Design review of a minibinder for a Clostridium DUF1854 protein

The target is a DUF1854 domain-containing protein from an unclassified Clostridium, possibly a single domain of it.

Target sequence: MKDLYGNVCYEEIEDLLKEQEIKLKSIIGRKITDIIAYSDEEFTSWSQPIIFIIEDTSLLVEVYDLEKLVLKWDYNLENDYFIDEVKWGNKKDSFRKLINSKIIKIDIIEFHRKLETIYTKDNENKINKINYYKNLIGIGIHTETGYIEIYNGIDEANITFEYLEREDLKRTMII

Starting binder: SAELEQALRDFAIELFKEIRDKIRASGGKYEPTEEELRTIIKERFPDVPSDSEAFVDAVQLVIALIYMQ

Backbone model:
């Protein structure tokens, strides 16, 4: 799926890999020189987009609508885009650790979960309703000095610096 | 109907946001139960049978969104 400028909003990992894997591989071994990430004044949420400046290129990341991941290359934000917001929020040391650090691998992150509900229909029969959730939720960037993950927060971006193994997260590695 | 299914999904998303705020305010200690979620959704949609697929799907959506966080 493409917007008018060739940037892509992905809902399926296969589509993302087909169009973006080569470009994502191209930044492995390059240094992050800045990260554009702004939080509200009370540090409750992260505003979008999140932009990685990687030497002479940039990668914009947005997460939308439970399952949409946006990757845009070399997009320039207008001045004053983030008004009354705080760069790096209350996580300045965590962001600083990633600056001038080489990217060593990138994870594409999917949420995979089976939910099962047992209920009684018509006061007699027990029904087993099963739904499977498979959502493309985010991206993780490993560097020589740290880790940063951007993932879907529904109406906001979530950012974590901790790599956690979870049964319901599937990570597809790009190296 | 498609309109009712969409209204249930929209409400499930808004309910998740309220639950997220409560979880954050409690330092992660608030843990809603499925029965609590059913009660809240039933109050908003009293004419929708609680054993209907659309109702059950809305409850499961809230639970899935909580797990995604």
């Amino acid at each position: 799926m493409k917007d008018l400028y060739g940037n892509v909003c992905y809902e399926e990992i296969e589509d993302l890999l087909k169009e973006q894997e080569i470009k994502l591989k191209s930044i492995i071994g390059r240094k992050i020189t800045d990260i554009i990430a702004y939080s509200d004044e009370e540090f409750t949420s992260w505003s979008q987009p999140i932009i990685f400046i990687i030497e002479d290129t940039s990668l914009l990341v947005e997460v939308y609508d439970l399952e949409k991941l946006v990757l845009k290359w070399d997009y320039n934000l207008e001045n004053d885009y983030f008004i009354d917001e705080v760069k790096w929020g209350n996580k300045k040391d965590s962001f600083r650790k990633l600056i001038n650090s080489k990217i060593i691998k990138i994870d594409i992150i999917e949420f995979h979960r089976k939910l099962e509900t047992i209920y009684t229909k018509d006061n007699e029969n027990k029904i087993n309703k099963i739904n499977y959730y498979k959502n493309l939720i985010g991206i993780g960037i490993h560097t020589e000095t740290g880790y940063i993950e951007i993932y879907n927060g529904i109406d906001e971006a979530n950012i974590t610096f901790e790599y956690l193994e979870r049964e319901d997260l599937k990570r597809t590695m790009i190296i | 109907s498609a309109e009712l299914e969409q209204a249930l999904r929209d409400f499930a998303i808004e309910l998740f946001k309220e639950i997220r705020d409560k979880i954050r305010a409690s330092g992660g200690k608030y843990e809603p139960t499925e029965e609590e979620l059913r009660t809240i959704i039933k109050e908003r949609f009293p004419d929708v049978p609680s054993d209907s697929e659309a109702f059950v799907d809305a409850v499961q959506l809230v639970i899935a969104l909580i797990y995604m966080q």

All structures and binding changes here come from a computational model assessing predicted interfaces, not from measurement.

The first candidate is Ala64→Tyr, in the binder's third helix, where alanine rests against the target's Tyr133. The likely effect is that binding gets weaker. Tyrosine reaches the target's Phe111, Arg113, Tyr133 and Asn135, hydrogen bonding to the last. These added contacts do not explain the loss, though the ring may be too bulky here.

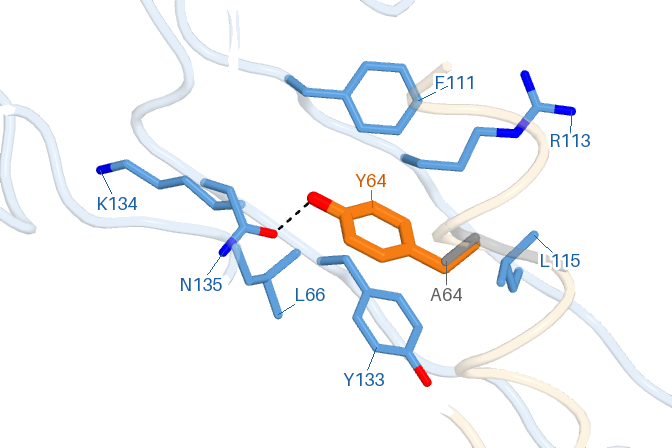
Ala64→Tyr near target Phe111, Arg113, Tyr133 and Asn135, with the old side chain gray, the new one orange and target residues blue. Only one of the repeated predictions is pictured each time, with dashes for its possible hydrogen bonds; the discussion ignores those that don't recur across predictions.

Next is Arg20→Asn/Asp57→Ile. Arg20, in the first helix, forms salt bridges with target Asp155 and Glu156 and hydrogen bonds to the Gly153 backbone. Asp57, in the third, pairs with target Lys129 and Asn131. The prediction is a large regression from the running best. Asn20 makes no lasting contact and Ile57 only grazes Lys129. Lost charge pairing is the likely cause, though either mutation could dominate.

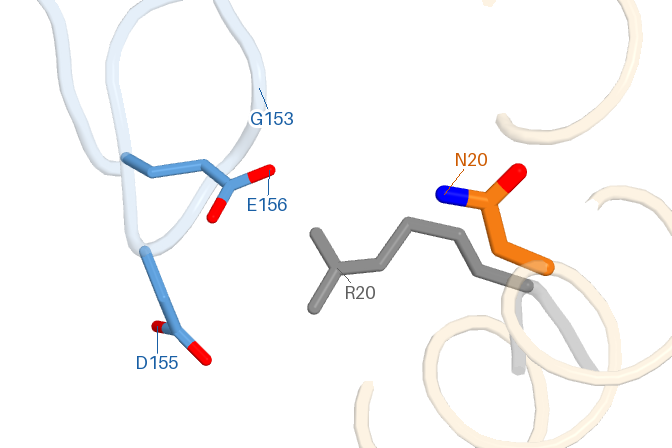
Arg20→Asn beside target Gly153, Asp155 and Glu156.

Phe16→Ala/Ile63→Val shrinks side chains in the first and third helices that lie against target Ile154 and Leu115, respectively. Put simply, the binder is predicted to stick about as before. Valine still meets Leu115, while alanine hardly reaches Ile154. The binder's Lys17 and Gln69 now contact Ile154, which may compensate.

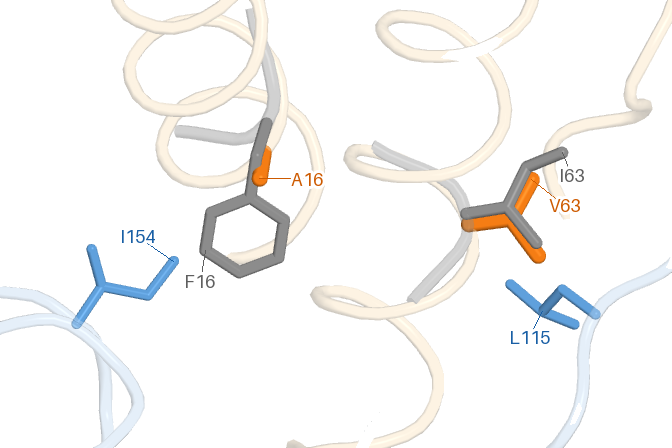
Phe16→Ala/Ile63→Val with target Ile154 and Leu115.

Asp51→Gly alters a binder loop residue that sits against target Tyr119 and Lys121, near the like-charged Asp122. Versus the running best, it is expected to bind about equally well. Glycine only brushes Tyr119 and Ile127, so lost packing and relieved repulsion may cancel.

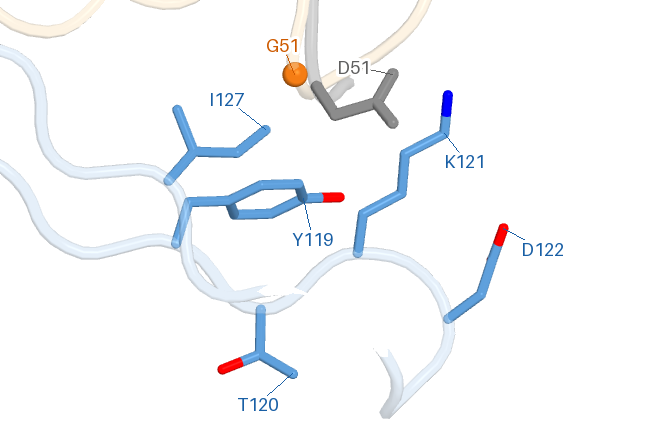
Asp51→Gly near target Tyr119, Lys121, Asp122 and Ile127.

Gln69→Asn shortens the binder's last residue, which hydrogen bonds to target Asn158 and the Asn152 backbone. The modelled effect on binding is roughly neutral. Asparagine makes only glancing contacts, suggesting that those terminal bonds contribute little.

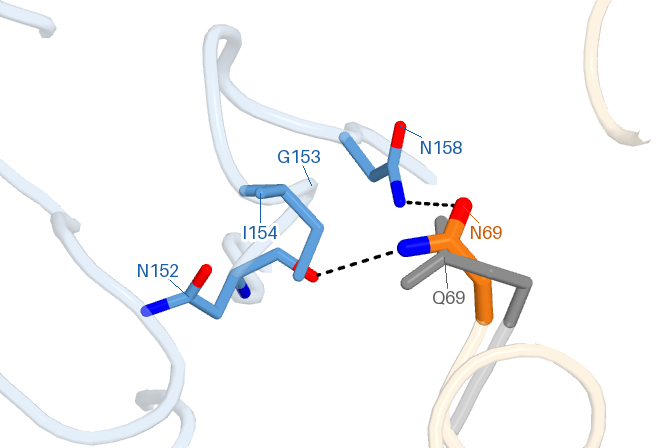
Gln69→Asn beside target Asn152, Gly153, Ile154 and Asn158.

Lys17→His/Gln69→His changes that same terminal residue along with a first-helix lysine that packs and forms a salt bridge with target Asp155. The likely effect is that binding gets much weaker. The model cannot place this binder confidently, so no new contacts can be read. A shorter, mostly uncharged histidine may suit Asp155 poorly, but neither mutation is tested alone.

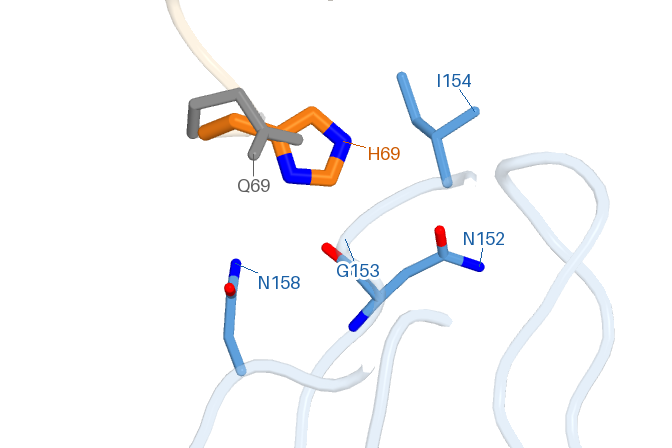
Gln69→His with target Asn152, Gly153, Ile154 and Asn158.

Val56→Ala/Tyr67→Asn changes the third helix. Val56 touches target Thr117, Tyr119 and Lys129, while Tyr67 lies on target Phe111, Arg113 and Leu115, hydrogen bonding to Arg113 and, through its backbone, Arg166. This candidate is a predicted regression. Alanine scarcely reaches Thr117, and asparagine keeps only the Arg113 packing and the backbone bond. Reduced nonpolar coverage of the target's strands probably accounts for the loss.

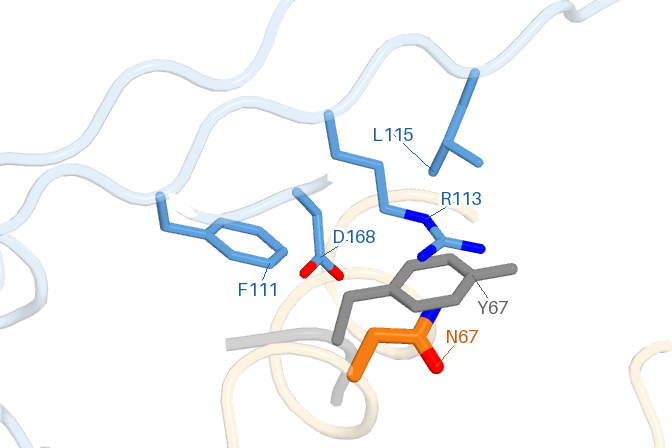
Tyr67→Asn near target Phe111, Arg113 and Leu115.

Met68→Arg replaces a residue at the end of the third helix that packs against target Leu66 and Phe111. In the model, the binder sticks far more tightly, and this becomes the running best. Arginine lies against Phe111 and Ile137 and hydrogen bonds to the Asn135 and Asn152 side chains and the Leu66 and Asn152 backbones. Its long stem plausibly preserves methionine's packing while its tip satisfies polar groups that methionine cannot. The gain comes despite losses elsewhere, including the binder's Lys17 salt bridge and Tyr67 bond to target Arg113.

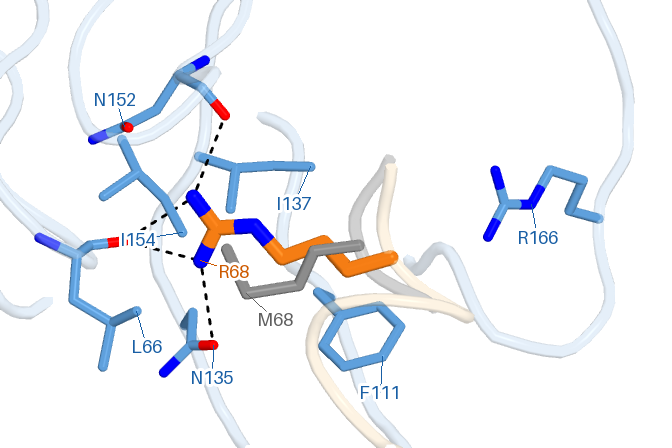
Met68→Arg among target Leu66, Phe111, Asn135, Ile137 and Asn152.

With Arg68 carried forward, the next candidate is Ser52→Asp/Val56→Phe. The loop serine grazes target Lys121, and Val56 sits on the target's Thr117, Tyr119 and Lys129. Versus the running best, predicted binding is about equal. Asp52 finds no stable partner, and Phe56 covers Thr117 and Tyr119 but not Lys129. There seems to be room for a ring, without evident benefit.

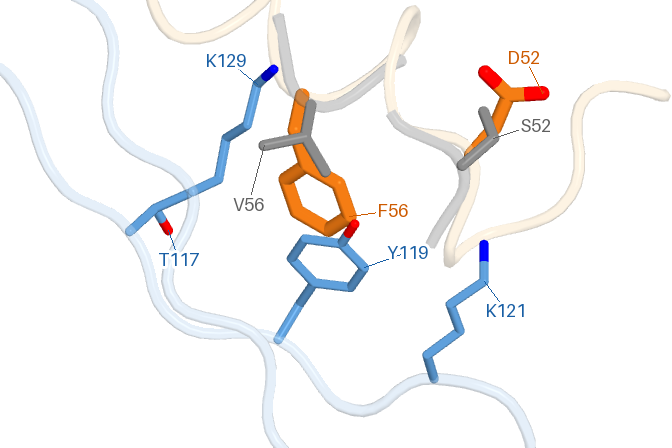
Ser52→Asp/Val56→Phe near target Thr117, Tyr119, Lys121 and Lys129.

Ala64→Tyr returns, now alongside Arg68, again replacing the alanine against target Tyr133. The computed effect on binding is detrimental. Tyrosine contacts Phe111, Arg113, Tyr133 and Asn135 as before, but the binder's Leu61 loses its backbone bond to Tyr133 and its Tyr67 leaves Leu115. The repeated result suggests that a small residue lets the helix seat better.

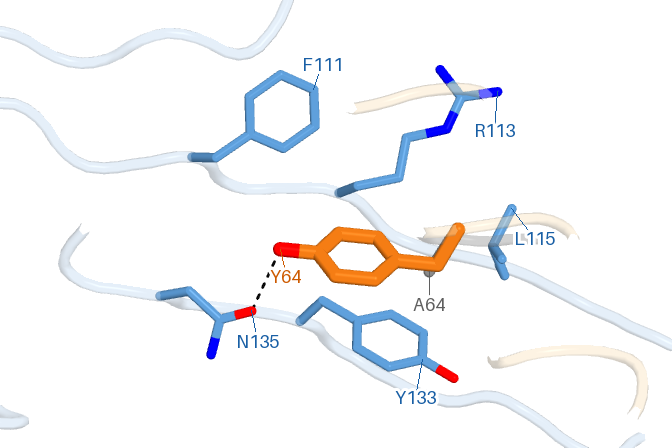
Ala64→Tyr with target Phe111, Arg113, Tyr133 and Asn135.

Tyr67→Phe removes the hydroxyl from the ring lying on target Phe111, Arg113 and Leu115. The likely effect is that binding gets neither stronger nor weaker. Phenylalanine keeps Arg113, Leu115 and the backbone bond to Arg166. The hydroxyl has no target partner in the running best, which may be why it is dispensable.

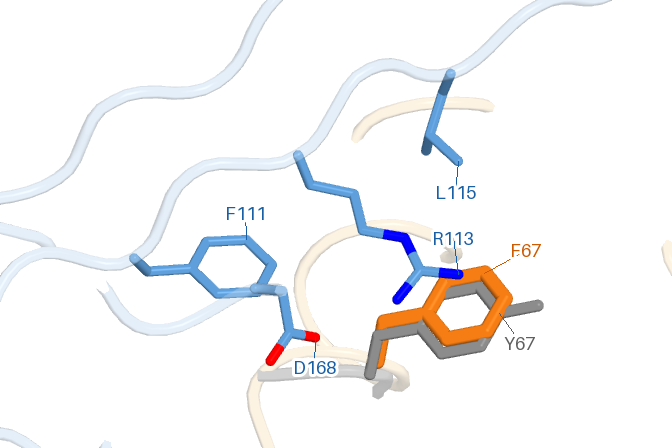
Tyr67→Phe beside target Phe111, Arg113 and Leu115.

Arg38→Ala trims a second-helix residue that only skims target Thr117. The model shows essentially no change from the running best. Alanine has no persistent target contact, and the binder's Asp51 loses bonds to target Lys121 and Asp122. Both binder positions appear peripheral.

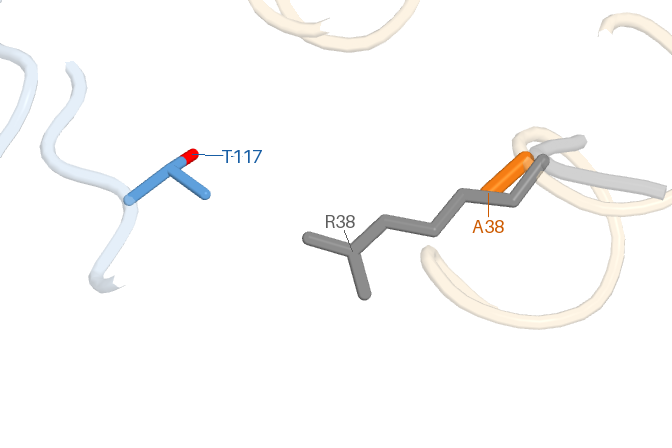
Arg38→Ala near target Thr117.

Arg68→Glu reverses the charge of the residue bonded to target Leu66, Asn135 and Asn152. Put simply, the binder is expected to stick far less tightly. Glutamate keeps the Phe111 and Ile137 packing and the Asn135 bond, but loses Leu66 and Asn152. A carboxylate cannot donate hydrogen bonds to backbone carbonyls, so this result and the methionine comparison both point to a need for a donor, perhaps a positive one.

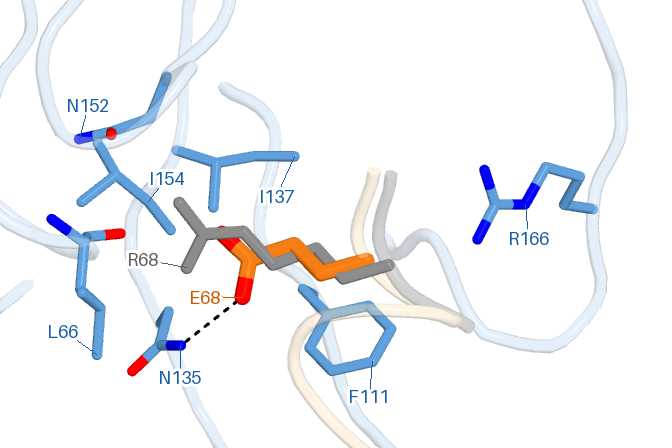
Arg68→Glu among target Leu66, Phe111, Asn135, Ile137 and Asn152.

Arg9→Lys/Gln60→Leu changes the first and third helices. Arg9 brushes target Leu66, while Gln60 touches target Leu115 and hydrogen bonds to Thr117, Asn131 and the Lys129 backbone. Versus the running best, the pair is predicted to bind better, and both mutations are kept. Lys9 remains marginal. Leu60 packs against Thr117 and Asn131, with a backbone bond to Tyr133, and the binder's Glu34 now bonds to Thr117. Nonpolar packing may suit this strand surface, though the leucine's contribution is not isolated.

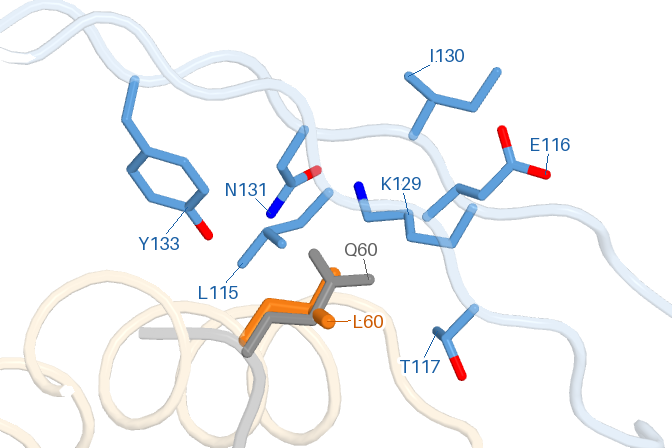
Gln60→Leu near target Leu115, Thr117, Lys129, Asn131 and Tyr133.

In Lys17→His/Asp57→Gly, the lysine rests on target Asp155, and the aspartate has a salt bridge to target Lys129 and a hydrogen bond to Asn131. The modelled effect on binding is strongly detrimental. Histidine touches Ile154 and hydrogen bonds to Asp155, but the binder's Arg20 loses its Asp155 salt bridge. Glycine barely reaches Asn131 and Tyr133, and may also destabilize the helix. Each position figures in an earlier large loss, but always with a second mutation, so the cause stays unresolved.

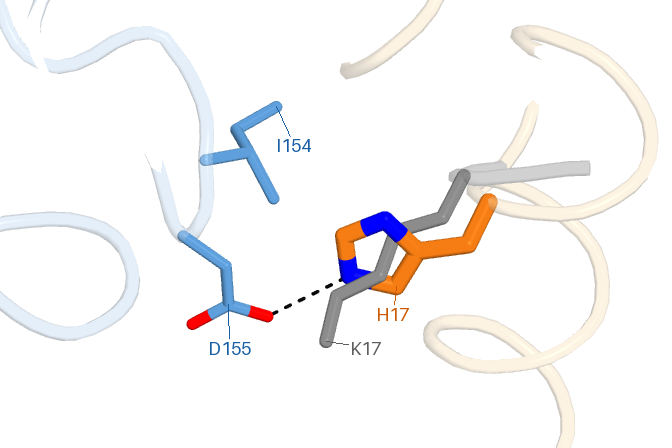
Lys17→His beside target Ile154 and Asp155.

The best design overall carries Arg9→Lys/Gln60→Leu/Met68→Arg. It has a confidently modelled interface and is predicted to bind far better than the start.

Final binder: SAELEQALKDFAIELFKEIRDKIRASGGKYEPTEEELRTIIKERFPDVPSDSEAFVDAVLLVIALIYRQ

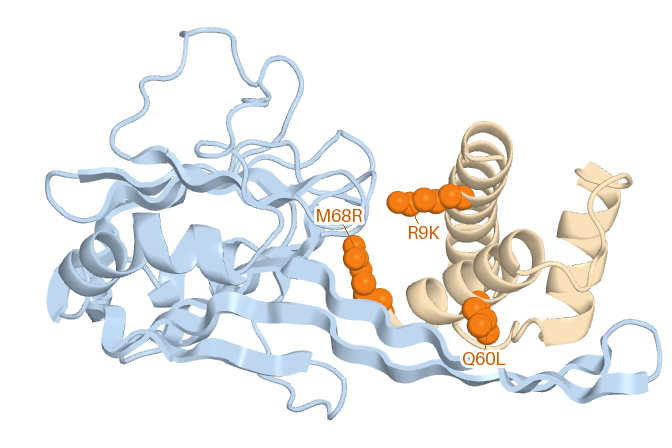
The whole final complex, with the target pale blue, the binder pale orange and side chains differing from the start as orange spheres.

The predictions most clearly favor arginine at binder position 68, packing on target Phe111 and Ile137 while bonding to Leu66, Asn135 and Asn152. Along the same helix they favor a small residue at 64 and, from paired mutations, leucine at 60 and probably an aromatic ring at 67. Also on paired evidence, they favor keeping the binder's Lys17 and Arg20 facing the target's acidic Asp155–Glu156 loop, and its Asp57 facing target Lys129. Binder Arg24 also pairs with that loop but is untested.

Binder positions 16, 38, 51, 52, 63 and 69 each tolerate at least one substitution. The predictions argue against glutamate at 68, tyrosine at 64, shrinking 56 and 67 together, and combined mutations that strip the charges from 17, 20 or 57.